# A nanobody interface on an Endozoicomonas OB-fold protein

The binder covers a surface near the C-terminus of a bacterial OB-fold domain-containing protein from Endozoicomonas, where largely hydrophobic loops lie beside strands rich in basic residues. All structures and binding outcomes here are predictions, with no experimental measurements behind them.

Target sequence: MKGLFFSGLCLLSLPAFSENYFPLPSPVASSEAHDYKKQSIDQVIEKSDDEELVRLSGQIIKKLKCSTYLFRDKTGEIQIQIEDDDIPQKGLLFGSPTIIKGEVTKNPSKPIVVEAEKIRYIF

Starting nanobody sequence: QVQLVESGGGLVQPGGSLRLSCAASGFTFSSSSMSWVRQAPGEGFEWVSSIGSRGDSIDGDSAKGRFTTSRDDAKNTLYLQMSNLQPEDTGVYYCATNSREGEPGVLHSWGQGTQVTVSS

This is the structural model for those sequences.
Amino acid sequence: MKGLFFSGLCLLSLPAFSENYFPLPSPVASSEAHDYKKQSIDQVIEKSDDEELVRLSGQIIKKLKCSTYLFRDKTGEIQIQIEDDDIPQKGLLFGSPTIIKGEVTKNPSKPIVVEAEKIRYIF
Amino acid sequence: QVQLVESGGGLVQPGGSLRLSCAASGFTFSSSSMSWVRQAPGEGFEWVSSIGSRGDSIDGDSAKGRFTTSRDDAKNTLYLQMSNLQPEDTGVYYCATNSREGEPGVLHSWGQGTQVTVSS
């Protein structure tokens, strides 16, 4: 019954199939994969839709208010929201080259905000 | 048990110079990237510079032209040579090891810092 203990590839299963290079995953349907569109801040302000997924490259400059920070690149500045649970114990590192992946939020009469989902320092 | 111990801070007049040192132990220093970070009173952390294991450094805007980051792998020591110091450079200076995979705000280990005070 458990004679096949090794299947560490249970999910890969060793069928007696031929095989098995899987050079590509089936597409799976990895419906969970997200594509963030690379954009500058001015492009986000002028062209992005509400809920659009974007990738920004710039610097976090300062905290503006609870969960809201100023982010800057060569084309401008935009507000980003970073949830407290995503902030490390010592806080964010200002001035460092940073990539933000997040979702645009546009509300009438309010500044456009990017809600950060992933933050990565580049150094 | 990574340990990072900064030293070399002190009181200096505007225009002066200081050399900070960071003694490292508990990990393979020669293969690690290292950073300097500072915190002025009442402010958040500001990135000063980073240096890779091959000795290439990247400087923040506040450091360009005035500070030089270097490392001595034989002594497991990171250095920050600061020149033309101004009151705005006052703060606590920390050395830290970098994360290779980057998480928001994660530097793997930090020292306890050394105080630099620039005052007339």
């Amino acid at each position: 019954m458990k004679g096949l203990f090794f299947s560490g590839l249970c999910l890969l299963s060793l069928p007696a199939f031929s095989e098995n290079y899987f050079p590509l995953p089936s597409p799976v349907a990895s419906s969970e994969a997200h594509d963030y569109k690379k954009q500058s801040i001015d492009q986000v302000i002028e062209k992005s839709d509400d809920e659009e997924l974007v990738r920004l490259s710039g610097q976090i400059i300062k905290k503006l208010k609870c969960s809201t920070y100023l982010f800057r690149d060569k084309t401008g500045e935009i507000q980003i929201q970073i949830e407290d649970d995503d902030i490390p114990q010592k806080g964010l590192l200002f001035g460092s080259p940073t990539i933000i992946k997040g979702e645009v939020t546009k509300n009438p009469s309010k500044p456009i905000v990017v809600e950060a989902e992933k933050i990565r320092y580049i150094f | 048990q990574v340990q990072l111990v900064e030293s070399g801070g002190g009181l200096v007049q505007p225009g002066g110079s200081l050399r900070l040192s960071c003694a490292a132990s508990g990990f393979t220093f020669s293969s690690s990237s290292m950073s300097w970070v500072r915190q002025a009173p009442g402010e958040g952390f500001e990135w000063v510079s980073s240096i890779g294991s091959r000795g290439d450094s990247i400087d923040g805007d506040s450091a360009k032209g005035r500070f030089t980051t270097s490392r001595d792998d034989a002594k497991n020591t990171l250095y920050l040579q600061m020149s033309n110091l101004q009151p705005e450079d006052t703060g606590v200076y920390y050395c830290a090891t970098n994360s290779r995979e980057g998480e928001p705000g994660v530097l793997h280990s930090w020292g306890q810092g050394t105080q630099v005070t620039v005052s007339s």

At the start, the binder's framework residues Val37, Phe45, Trp47 and Trp110 cover the target loop from Lys90 to Pro97. Binder Trp47, Ser50, Asn98 and Leu107 gather around the target's last residue, Phe123. Each trial applies substitutions to the running best, initially this starting design.

## CDR2 and CDR3 around the target's C-terminus

Trial 1. S50G, compared with the running best, is predicted to reduce affinity sharply. Ser50 in CDR2 rests against target Phe123, and with glycine there the model finds no reliable binding arrangement. Losing that contact or loosening the backbone may be responsible.

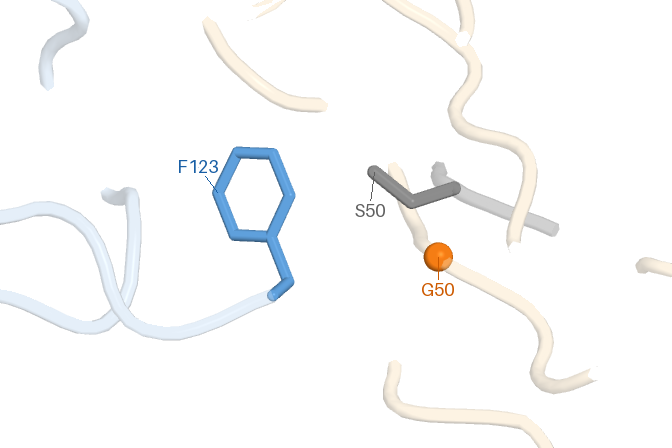
S50G beside target Phe123, with the old side chain gray, the new one orange and target residues blue. Each close-up shows one of several predicted models, with close polar atoms joined by dashes; only those that persist from model to model count as bonds in the text.

Trial 2. Here is what V106S with L107H does to this binder: it greatly lowers predicted affinity. In CDR3, Val106 has no lasting contact, while Leu107 lies against target Phe123. The variant cannot be placed with confidence. Polar histidine may suit the phenyl ring less well than leucine, though neither substitution is tested alone.

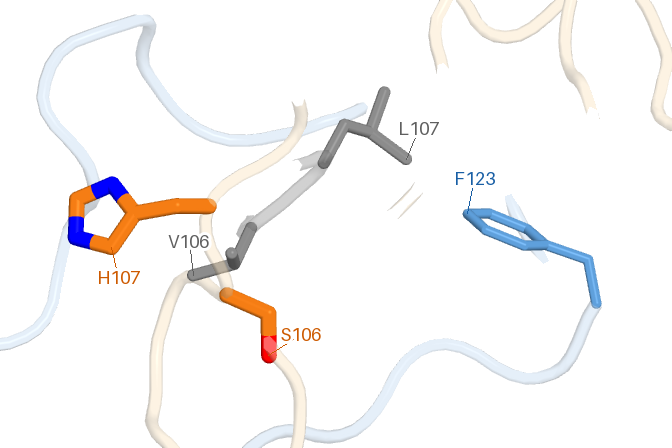
V106S and L107H laid onto the earlier design's pose, with target Phe123.

Trial 3. As far as predicted binding goes, E103D is about neutral, and it is not kept. The acidic CDR3 side chain becomes one carbon shorter, and neither version holds a steady contact with the target.

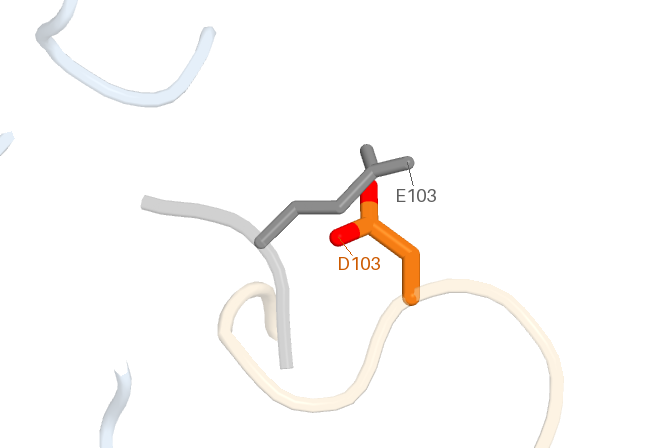
E103D, with the old binder laid onto the new pose and no target residue close enough to draw.

Trial 4. The G105A and T106-bearing V106T variant, set against the running best, is a stronger binder in the model, and both substitutions are carried forward. Binder Gly105 only grazes target Tyr121, whereas Ala105 sits against it. Thr106 gains a faint contact with target Phe123 that valine lacks. A methyl group meeting the aromatic residue plausibly helps, but the gain belongs to the pair.

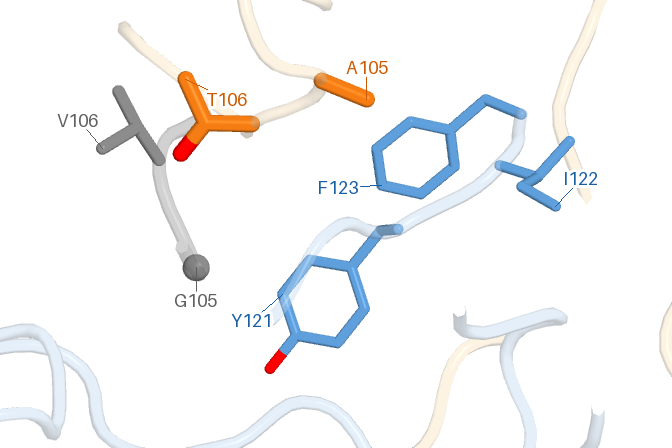
G105A and V106T with target Tyr121, Ile122 and Phe123, the old binder laid onto the new pose.

Trial 5. Applied to the running best, R54G with N98V is predicted to disfavor binding strongly. Arg54 in CDR2 has no stable contact and Asn98 in CDR3 only brushes target Phe123, yet the variant has no dependable docked position. These sparse contacts do not explain so large a loss.

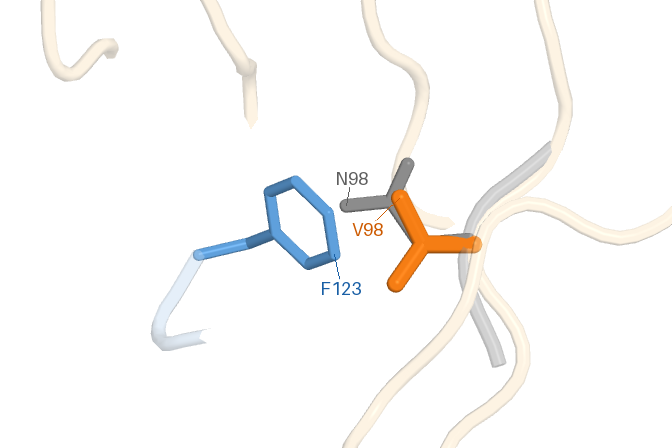
N98V laid onto the earlier design's pose, with target Phe123.

## CDR3 along the target's last strand

Trial 6. A105W with T106F, compared with the running best, is predicted to reduce affinity greatly. The binder shifts: residue 105 leaves target Tyr121 for Pro88 and Leu92, and residue 106 trades a light touch on target Phe123 for one on Tyr121. Two large rings probably cannot fit the earlier arrangement.

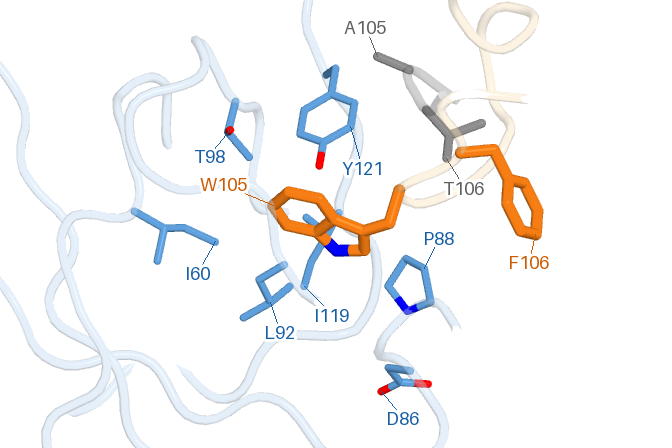
A105W and T106F with target Ile60, Asp86, Pro88, Leu92, Thr98, Ile119 and Tyr121, the old binder laid onto the new pose.

Trial 7. Here is what P104G does: it raises predicted affinity, and it joins the running best. Binder Pro104 has no steady contact, while glycine skims target Arg120 and Tyr121. Nearby, binder Glu101 gains a backbone hydrogen bond to target Arg120, and binder Glu103 forms a salt bridge with target Arg55 and meets Ile99. Removing proline's rigid ring may let CDR3 settle against the target.

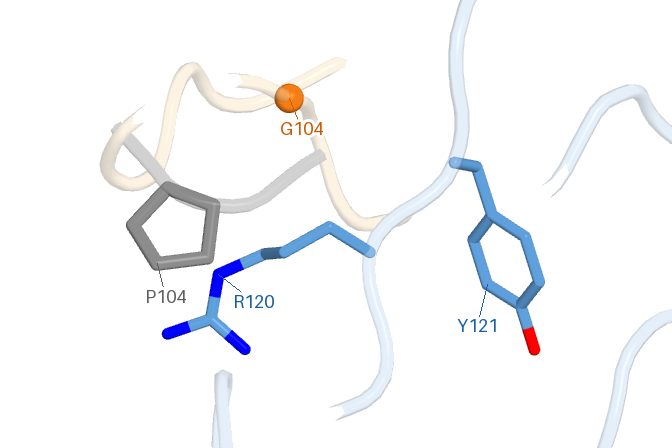
P104G with target Arg120 and Tyr121, the old binder laid onto the new pose.

Trial 8. For computed binding, G104A with T106N is roughly neutral, so neither is kept. Both old residues graze target Arg120 and Tyr121; Ala104 grazes only Tyr121, and Asn106 brushes target Phe123. The contacts that binder Glu101 and Glu103 gained in trial 7 disappear, which suggests they are not essential to that improvement.

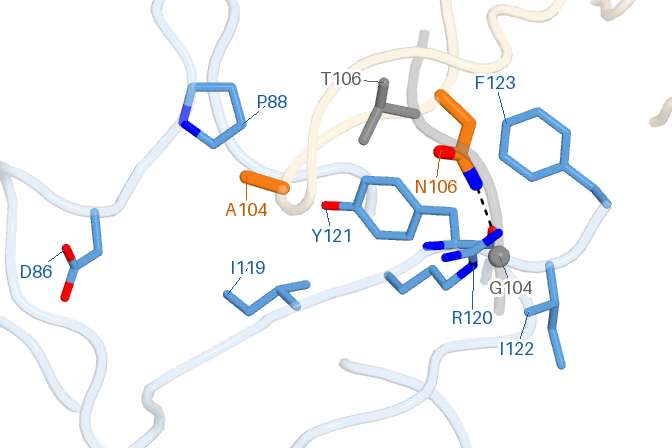
G104A and T106N with target Asp86, Pro88 and Ile119 through Phe123.

## CDR1 and CDR3 at the terminal residue and basic strands

Trial 9. The variant with S35A and N98P, set against the running best, is expected to be a weaker binder. In CDR1, Ala35 meets target Phe123 more fully than serine does, and Pro98 keeps asparagine's contact with that residue. Binder Glu103 leaves target Ile99 and leans on Arg55. The contacts offer no clear explanation, although proline could strain the base of CDR3.

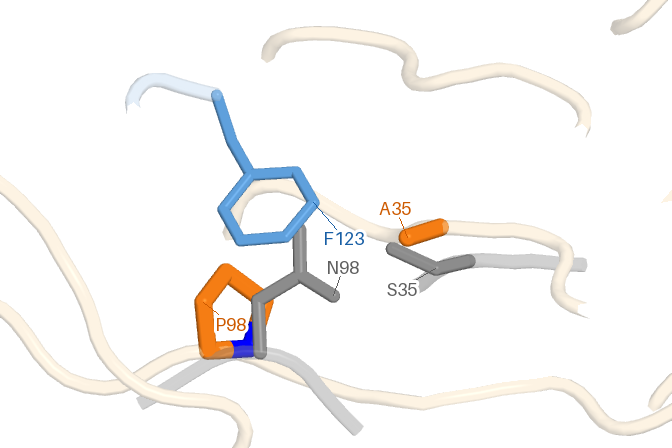
S35A and N98P with target Phe123.

Trial 10. Applied to the running best, G104H is about binding-neutral in the model, and glycine stays. Histidine retains the light touch on target Arg120 but not Tyr121. Binder Glu101 loses its hydrogen bond and Glu103 its contact with target Ile99, again at little cost. This suggests that trial 7 owes more to removing proline than to glycine itself.

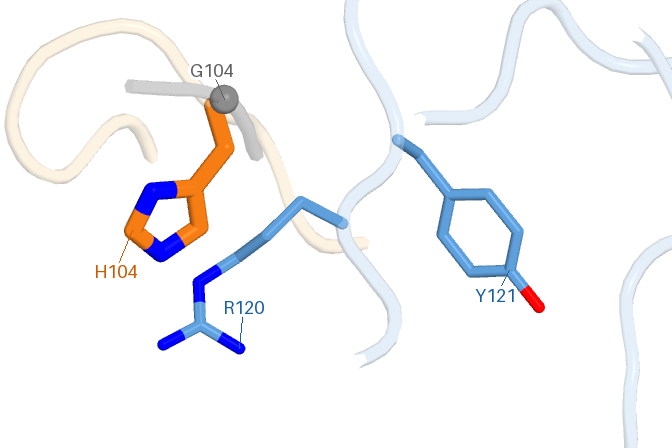
G104H with target Arg120 and Tyr121.

Trial 11. R100Y with E101D, compared with the running best, is predicted to enhance affinity greatly, and both are carried forward. In CDR3, Arg100 has no steady partner, whereas Tyr100 hydrogen-bonds to the backbone of target Phe123. Asp101 forms a salt bridge with target Arg120, replacing glutamate's packing and backbone hydrogen bond. Binder Glu103 leaves target Arg55 and Ile99 to pair with Lys118. In the framework, Phe45 gains target Gly91 and Trp47 loses target Leu93. Shedding a positive charge near basic strands while adding polar bonds may explain the gain, but the two substitutions' shares are unknown.

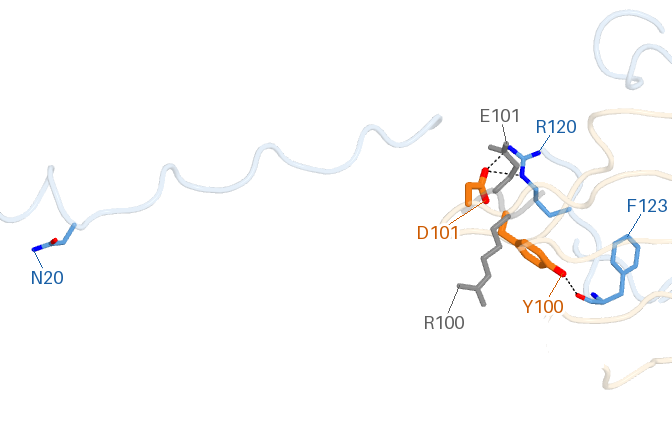
R100Y and E101D with target Asn20, Arg120 and Phe123.

Trial 12. Here is what D101A with T106F does: it lowers modelled affinity. Alanine cannot form the salt bridge with target Arg120, and residue 106, which as threonine now rests on that arginine, moves to target Tyr21. The binder shifts, and its Glu103 loses target Lys118. Lost charge pairing, added bulk or both may be the cause.

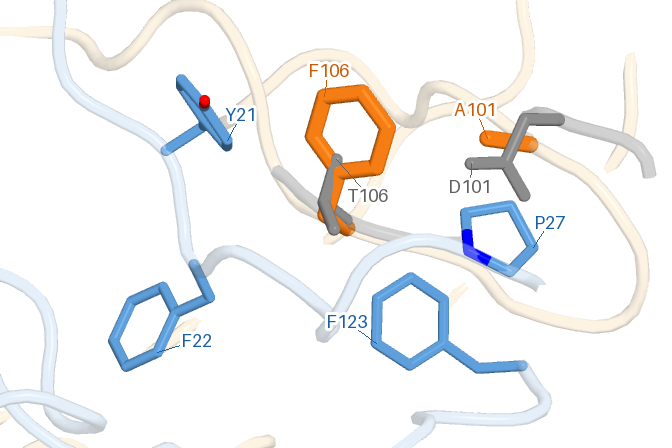
D101A and T106F with target Tyr21, Phe22, Pro27 and Phe123, the old binder laid onto the new pose.

Trial 13. As far as predicted binding goes, G104K is detrimental. Glycine lightly touches target Arg120, Tyr121 and Ile122, while lysine presses against Arg120 and the binder moves. Salt bridges from binder Asp101 to target Arg120 and from binder Glu103 to target Lys101 are lost. Since histidine is tolerated here, albeit in an earlier design, positive charge seems a likelier cause than size alone.

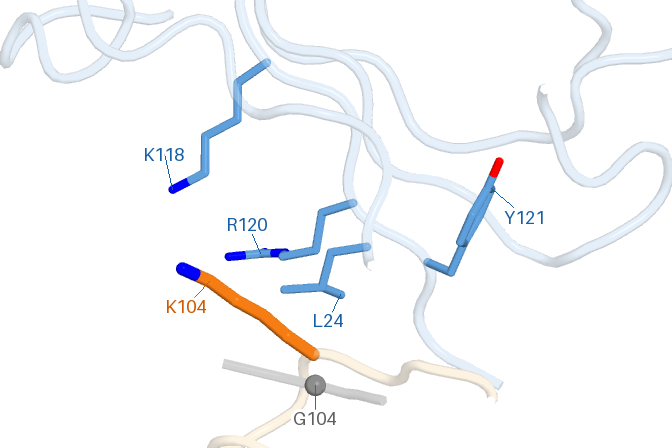
G104K with target Leu24, Lys118, Arg120 and Tyr121, the old binder laid onto the new pose.

Trial 14. The variant with S35V and A105E, set against the running best, is predicted to be a much weaker binder. Val35 contacts target Phe123 more fully than serine does. Glu105 keeps alanine's backbone hydrogen bond with target Tyr121 and its contacts with Tyr121 and Phe123. However, binder Tyr100 loses its hydrogen bond, and binder Trp110 loses target Leu93 as Trp47 regains it. Crowding around target Phe123, or a charge placed against aromatic rings, could account for the drop.

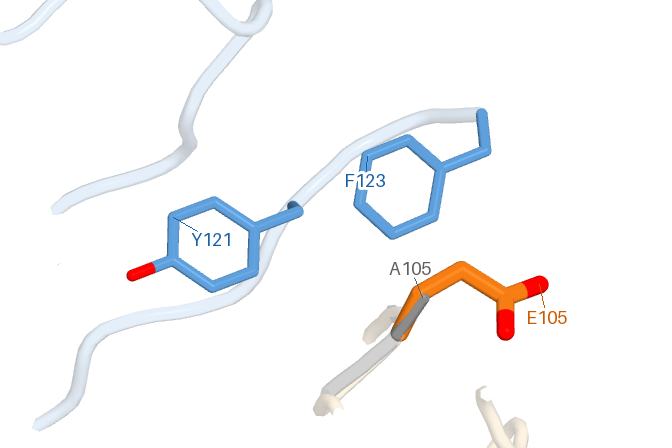
A105E with target Tyr121 and Phe123.

Trial 15. Applied to the running best, D101S with T106I disfavors computed binding. Ser101 merely brushes target Arg120 where aspartate forms a salt bridge. Ile106 exchanges threonine's firm contact with that arginine for glancing ones along target Ile119 to Tyr121. Binder Ala105 also stops resting on Tyr121. As in trial 12, the missing acid is a plausible cause, but position 106 changes too.

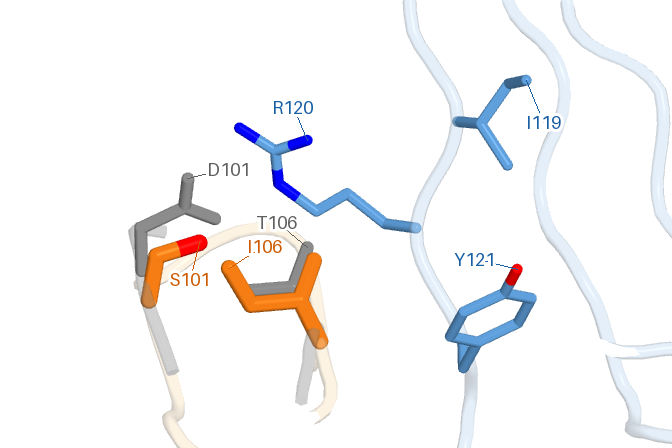
D101S and T106I with target Ile119, Arg120 and Tyr121.

## The whole interface

The overall best design comes from trial 11. It carries R100Y, E101D, P104G, G105A and V106T, has a confidently modelled interface, and is predicted to bind far better than the start.

Final nanobody sequence: QVQLVESGGGLVQPGGSLRLSCAASGFTFSSSSMSWVRQAPGEGFEWVSSIGSRGDSIDGDSAKGRFTTSRDDAKNTLYLQMSNLQPEDTGVYYCATNSYDGEGATLHSWGQGTQVTVSS

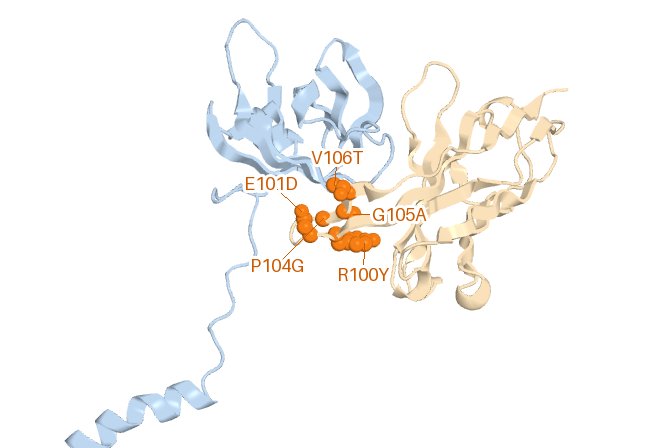
The final complex, with the target pale blue, the binder pale orange and side chains that differ from the start as orange spheres.

The predictions favor a hydrophobic framework face over the target's Lys90 to Pro97 loop. Binder Val37, Phe45, Trp47 and Trp110 supply it, with Phe45 and Trp47 making backbone hydrogen bonds to target Phe94, though no trial varies these positions. Around target Phe123, the favored binder keeps small, polar Ser35, Ser50 and Asn98, aliphatic Ile58 and Leu107, and a hydrogen-bonding Tyr100.

Along the strands, the predictions favor an acidic CDR3, with Asp101 facing target Arg120 and Glu103 facing target Lys101 and Lys118. Compact binder residues complete the fit: flexible Gly104, Ala105 against target Tyr121, and Thr106 against target Arg120.

On single substitutions, the predictions argue against glycine at binder position 50 and proline or lysine at 104. On the less certain evidence of pairs, they also argue against losing the acid at 101, bulk or charge at 105, large hydrophobic residues at 106, a polar residue at 107, and nonpolar replacements at 35 or 98.